A Minibinder for a GDP-Mannose Pyrophosphatase

The target is a GDP-mannose pyrophosphatase from Lentisphaerota, or possibly one domain of it. Its site comprises an exposed strand edge, with a helix and loops alongside.

Target sequence: MKKSRITKRCTLAAGNFVSLELLDYEDEQGQCRKWEAVQRVGAQHAAVIIAQMRQGKEILLIRQYRPALDSYVLEFPAGLIDIGESASECALRELREETGYSGNILKIMPPAASSAGLCGELLTLVLVSIDENKAENQTPKADLQEGENIQSFLVHPDNMDQFIEHRLQAGDILDSRLAAWISRSL

Starting binder, 94 residues: MANYRAHVRYVTRDGTEQDYWIVQRAESLRDAIRDLVRELAEDQGAVRIDIDAREEDDGTWRVRARLRFEDDDEELEIELDIEQSLPDDDDDED

Folding the sequences together gives this model.
Amino acid sequence: MKKSRITKRCTLAAGNFVSLELLDYEDEQGQCRKWEAVQRVGAQHAAVIIAQMRQGKEILLIRQYRPALDSYVLEFPAGLIDIGESASECALRELREETGYSGNILKIMPPAASSAGLCGELLTLVLVSIDENKAENQTPKADLQEGENIQSFLVHPDNMDQFIEHRLQAGDILDSRLAAWISRSL
Amino acid sequence: MANYRAHVRYVTRDGTEQDYWIVQRAESLRDAIRDLVRELAEDQGAVRIDIDAREEDDGTWRVRARLRFEDDDEELEIELDIEQSLPDDDDDED
């Protein structure tokens, strides 16, 4: 059997931020197949930050409105990786911008699919430790852009189930990466 | 505008313990407390709020918010410890 591969790509529709693509590909049996996918204009790679306070052990979460779901979603912080920026640089930049904290990289995961059935976006999960005792972390200075409507939470793992339960009862949706992270604590 | 960091502790009306930190953007400490407590009260369905706030020696503020409900036999107390996590944006204005 041959490896599947893309043979042709056509744009069916384009917006300012995303396009709908029609992908022709050859499957493992050599048959021609078609797949519709979404492609982001510009950056195709993001960092996802799993940050934990070294002493307090709280995990940093965010909550924001997501128009595609018409709902508030609980997530790990994330941001698009800028041109010339590494995933680790992006993670530390996004952490500082949102919270003012300086962190240390613990681990950089291999790039992972965001939603493989829908788009080619890759996410790099970056595990970060924040030392509250460092002088720079005792007076953190966040740099949130005007008009951003993001709430930030620090939640201890021992309190995570109760926190999540309440937010779900209030109608919030969990991001899949957060849901997966929680499931490992069973 | 400044960021305020609050430690929130309470038990919901259905008995679920809540203990987390939240970052709240507001024009002042008073606004941060008011906005946060109002959001929590709306989440719980409260119809009356009584707020008691006191500054501690370390510059943090201890807040107790007592929530009351239409069914008068119920009261919920939320504990908040809140402090500014960033300089007040007013300090940067010319």

The binder's second strand pairs with the target's strand through backbone hydrogen bonds to Ser152 and Leu154, and its first helix rests nearby. Every structure here, and every verdict on whether binding strengthens, weakens or holds, comes from computation rather than experiment. Each mutant is made from the incumbent, the best design so far, and compared with it. Mutated residues always belong to the binder.

The first mutation is leucine 86 to phenylalanine, at a loop position with no steady target contact. Predicted affinity is essentially unchanged, and the starting design stays. The ring lies against the target's Thr139 and Lys141, but this peripheral packing apparently adds little.

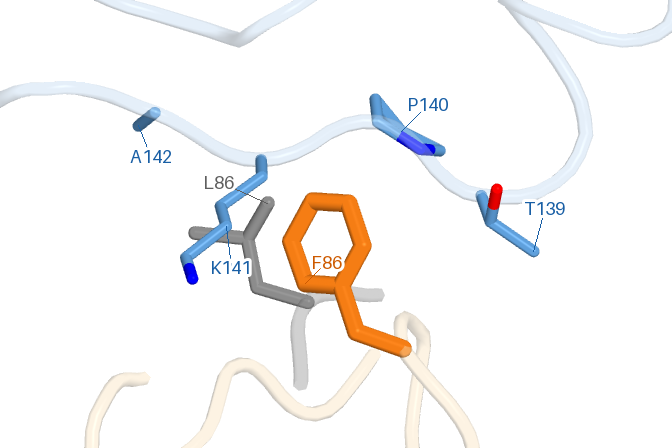
Leucine 86 to phenylalanine near target residues Thr139 to Ala142, with the old side chain gray, the new one orange and the target blue. Dashes in these pictures mark polar contacts in a single prediction; the discussion ignores those that don't recur across predictions.

The next mutant combines glutamine 18 to valine with tyrosine 20 to isoleucine, in the second strand. Gln18 hydrogen-bonds to the target's Gln162 backbone and touches His166, while Tyr20 packs against its Phe153 and Phe163. Predicted affinity falls, and the mutant is dropped. It cannot be placed reliably on the target. Losing the hydrogen bond, the aromatic packing or both could be responsible.

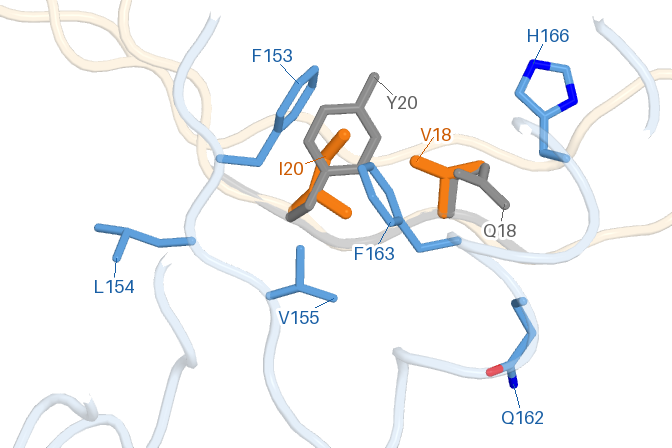
Glutamine 18 to valine and tyrosine 20 to isoleucine, overlaid on the earlier pose by the target's Phe153, Gln162, Phe163 and His166.

Glutamine 44 to asparagine shortens a helix residue that only grazes the target's His166. The mutant scores above the incumbent and replaces it. Asn44 is just as marginal a contact, but the binder's Asp43 now meets the target's Ala170, so the shorter amide may let the helix settle closer.

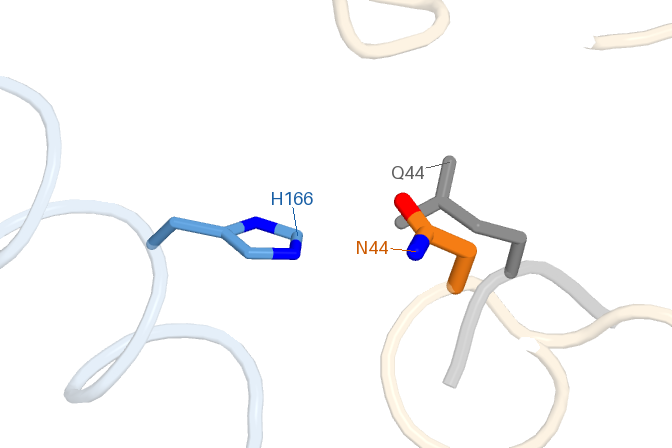
Glutamine 44 to asparagine beside the target's His166.

Tryptophan 21 to isoleucine, valine 23 to asparagine and serine 85 to asparagine come together. Trp21 and Val23 pair through their backbones with the target's Leu154 and Ser152, Trp21 also leans on Leu154, and Ser85 touches Thr139. Predicted affinity rises, and all three are carried forward. The pairing survives, Asn23 adds hydrogen bonds to the target's Tyr101 and Ser152, and Asn85 bonds to its Pro140 backbone. The binder's Asn3, Ile22 and Arg25 gain contacts with the target's Ala142, Gln151 and Leu144 respectively, while its Asp19 loses a bond to Asn159. The new amides plausibly suit this polar surface, though this mutant cannot apportion credit.

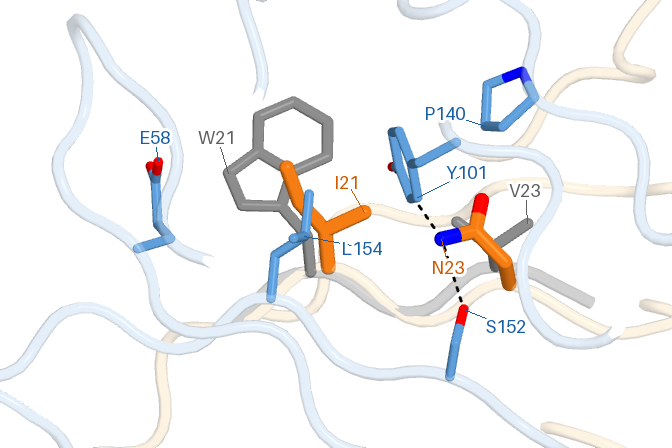
Tryptophan 21 to isoleucine and valine 23 to asparagine, with the target's Tyr101, Ser152 and Leu154.

Tyrosine 10 to threonine alters a first-strand residue that hydrogen-bonds to the target's His166. The mutant scores below the incumbent and is set aside. Threonine makes no lasting target contact, probably because it is too short to reach the histidine.

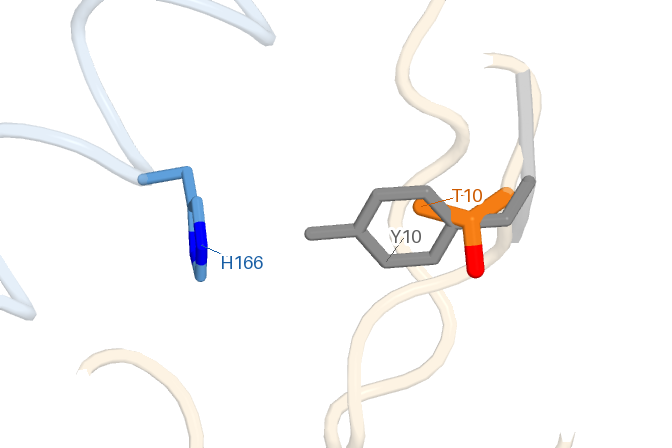
Tyrosine 10 to threonine near the target's His166.

Isoleucine 21 to tryptophan restores the original residue where isoleucine pairs with and packs against the target's Leu154. The two designs score about level, so Ile21 stays. Tryptophan keeps both interactions and reaches the target's Glu58. The binder's Asp19 regains its bond, while its Asn3 and Ile22 lose contacts and Asn23 lets go of the target's Tyr101. The earlier gain therefore probably came from one or both asparagines.

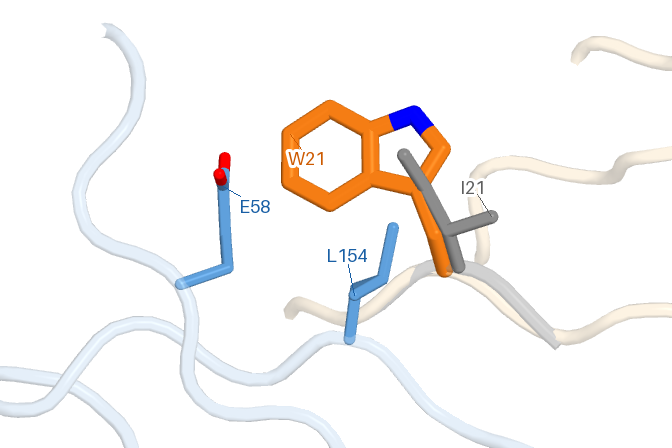
Isoleucine 21 to tryptophan beside the target's Glu58 and Leu154.

Another mutant joins isoleucine 21 to phenylalanine with isoleucine 22 to tryptophan. Ile21 lies on the target's Leu154, and Ile22 on its Gln151 and Phe153. Predicted affinity falls sharply, and neither is kept. Phe21 retains the Leu154 contacts, but Trp22 touches only Phe153. The binder's Asn3, Asn23 and Asn85 each lose a hydrogen bond, although its Glu39 gains a salt bridge to the target's Arg167. The added bulk may shift the paired strand, but neither ring can be blamed alone.

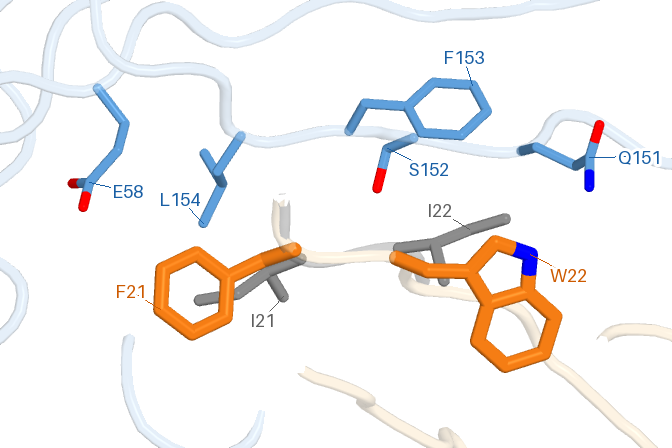
Isoleucine 21 to phenylalanine and isoleucine 22 to tryptophan along target residues Gln151 to Leu154.

Tyrosine 20 to valine, isoleucine 22 to glutamate and leucine 86 to methionine are tried together. Tyr20 and Ile22 share the target's Phe153, also touching Phe163 and Gln151 respectively, and Leu86 brushes its Thr139 and Lys141. This mutant scores far below the incumbent and is discarded. No dependable bound arrangement emerges. Removing a ring and placing a charge against a hydrophobic patch are the likeliest causes.

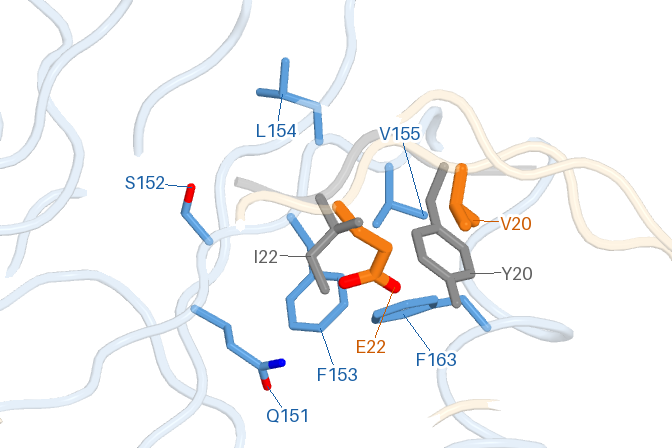
Tyrosine 20 to valine and isoleucine 22 to glutamate, overlaid on the earlier pose by the target's Gln151, Phe153 and Phe163.

Glutamine 24 to valine replaces a side chain that hydrogen-bonds to the target's Gln151. Predicted affinity holds steady, and the incumbent remains. Valine has no regular partner, and the binder's bonds from Asn3 to Ala142 and from Asn23 to Tyr101 also lapse. These bonds seem dispensable, perhaps because water readily substitutes for them.

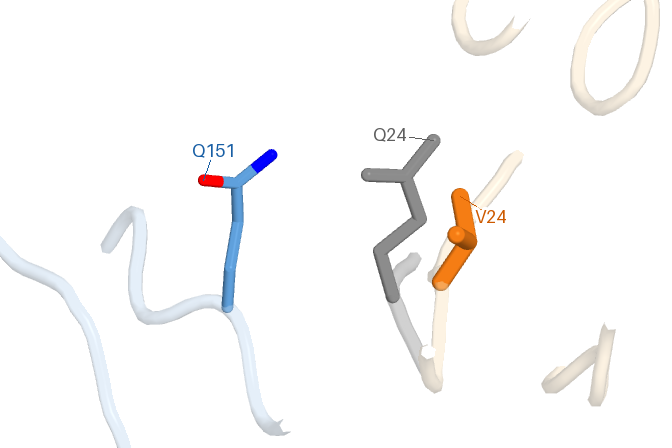
Glutamine 24 to valine near the target's Gln151.

Arginine 5 to glutamine changes a first-strand residue bonded to the backbone of the target's Gln138. Predicted affinity rises, making this the new incumbent. Gln5 merely skims the target's Tyr101, Gln138 and Pro140, so the contacts do not explain the gain.

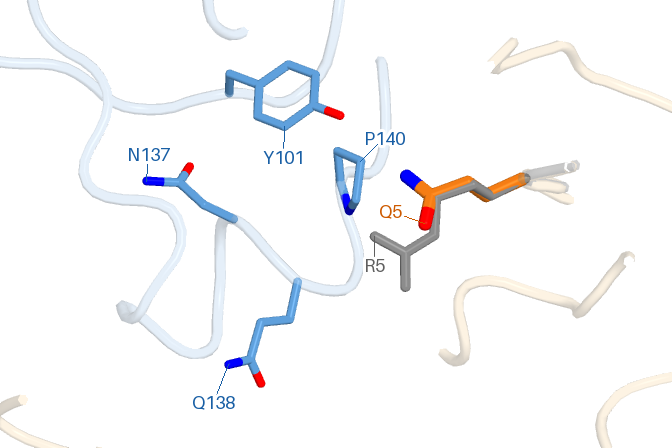
Arginine 5 to glutamine among the target's Tyr101, Asn137, Gln138 and Pro140.

Tyrosine 10 to phenylalanine is paired with glutamate 83 to lysine. Tyr10 hydrogen-bonds to the target's His166, whereas Glu83 makes no consistent contact. The pair scores above the incumbent and is adopted. Phe10 packs against His166, and Lys83 bonds to the target's Gln138 backbone. Either could supply the gain. Given the threonine result, position 10 seems to need a ring's reach more than a hydroxyl.

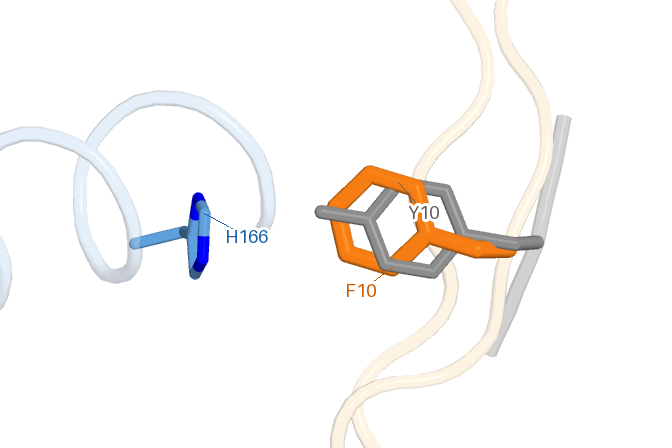
Tyrosine 10 to phenylalanine beside the target's His166.

Glutamate 17 to lysine accompanies leucine 40 to asparagine. Glu17 scarcely reaches the target's Gln162, and Leu40, in the helix, has no stable target contact. Predicted affinity falls, so both are left behind. Lys17 makes a backbone hydrogen bond to Gln162, and Asn40 finds no partner. The interface offers no clear explanation, though replacing a helical leucine with asparagine could weaken the binder's own fold.

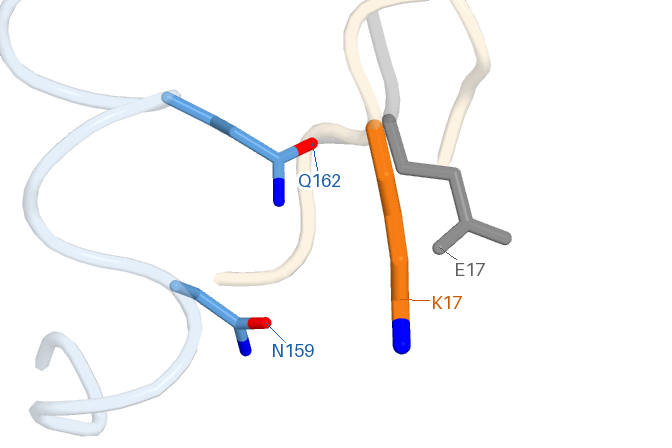
Glutamate 17 to lysine near the target's Asn159 and Gln162.

Asparagine 3 to serine is combined with glutamate 17 to lysine and isoleucine 21 to phenylalanine. Asn3 touches the target's Lys141 and bonds to its Ala142 backbone, Glu17 grazes Gln162, and Ile21 pairs with Leu154. The mutant scores far below the incumbent, which stands. Lys17 and Phe21 keep their predecessors' contacts, but Ser3 only brushes the target's Pro140, and the binder's Arg25, Lys83 and Asn85 each lose a hold on the same target loop or its flank. That broad loosening may explain the loss, without identifying which mutation causes it.

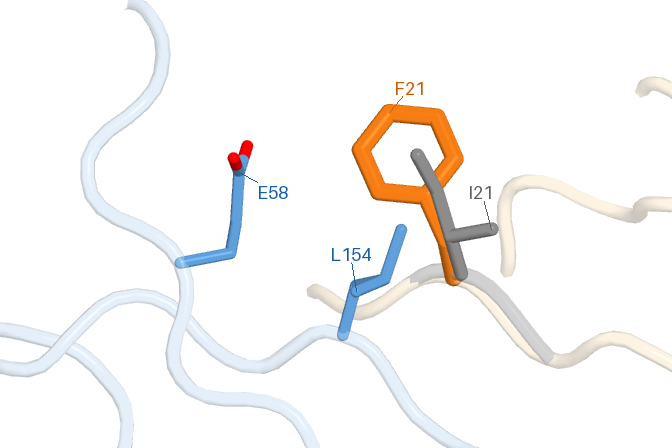
Isoleucine 21 to phenylalanine beside the target's Glu58 and Leu154.

Glutamate 39 to isoleucine alters a helix residue that forms a salt bridge with the target's Arg63 and a hydrogen bond with its Gln151. Predicted affinity drops steeply, and the glutamate stays. Isoleucine hardly meets Gln151, and the binder's Asp19 regains its bond to Asn159. A nonpolar side chain probably leaves the target's polar groups here unsatisfied.

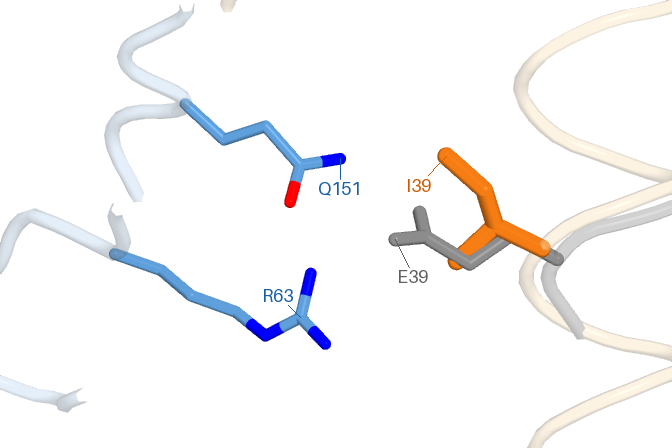
Glutamate 39 to isoleucine facing the target's Arg63 and Gln151.

Glutamate 39 to glutamine puts an amide in place of the same carboxylate, the partner of the target's Arg63 and Gln151. The mutant scores about even with the incumbent, which is retained. Gln39 gives up the salt bridge but keeps the bond to Gln151, suggesting that hydrogen bonding matters more here than charge.

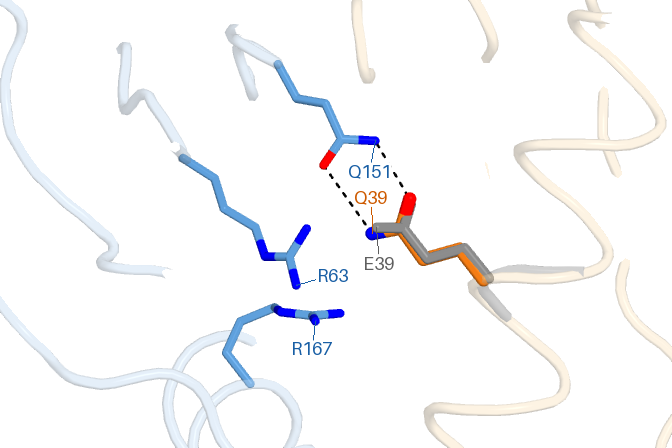
Glutamate 39 to glutamine with the target's Arg63, Gln151 and Arg167.

The best design carries the new residues Gln5, Phe10, Ile21, Asn23, Asn44, Lys83 and Asn85. It scores far above the start, and its interface is predicted with confidence.

Final sequence: MANYQAHVRFVTRDGTEQDYIINQRAESLRDAIRDLVRELAEDNGAVRIDIDAREEDDGTWRVRARLRFEDDDEELEIELDIKQNLPDDDDDED

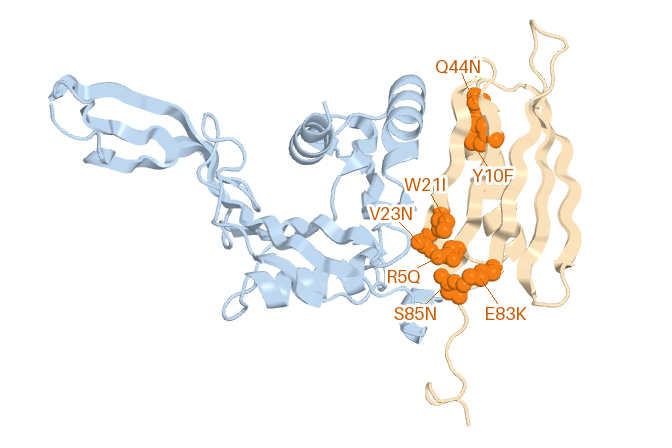
The final complex, with the target pale blue, the binder pale orange and side chains that differ from the start as orange spheres.

The predictions favor a binder strand paired with the target's Ser152 and Leu154, with Tyr20 and a compact hydrophobic residue at 22 covering the target's Phe153 and Phe163 patch. Binder position 21 accepts isoleucine or tryptophan. Around the target's His166 they favor a ring at binder position 10, alongside Gln18 and Asn44, which bonds to the histidine in the final model. Position 39 needs a hydrogen-bonding side chain for the target's Gln151, charged or neutral. Polar binder residues at 3, 23, 83 and 85 meet the target's Ser152 and the loop backbone from Gln138 to Ala142, though their separate contributions are unresolved, and glutamine is preferred to arginine at 5.

The predictions disfavor a short side chain at 10 and a nonpolar one at 39. On the evidence of combined mutants only, they also count against small aliphatic residues at 20, bulk or charge at 22, lysine at 17 and phenylalanine at 21.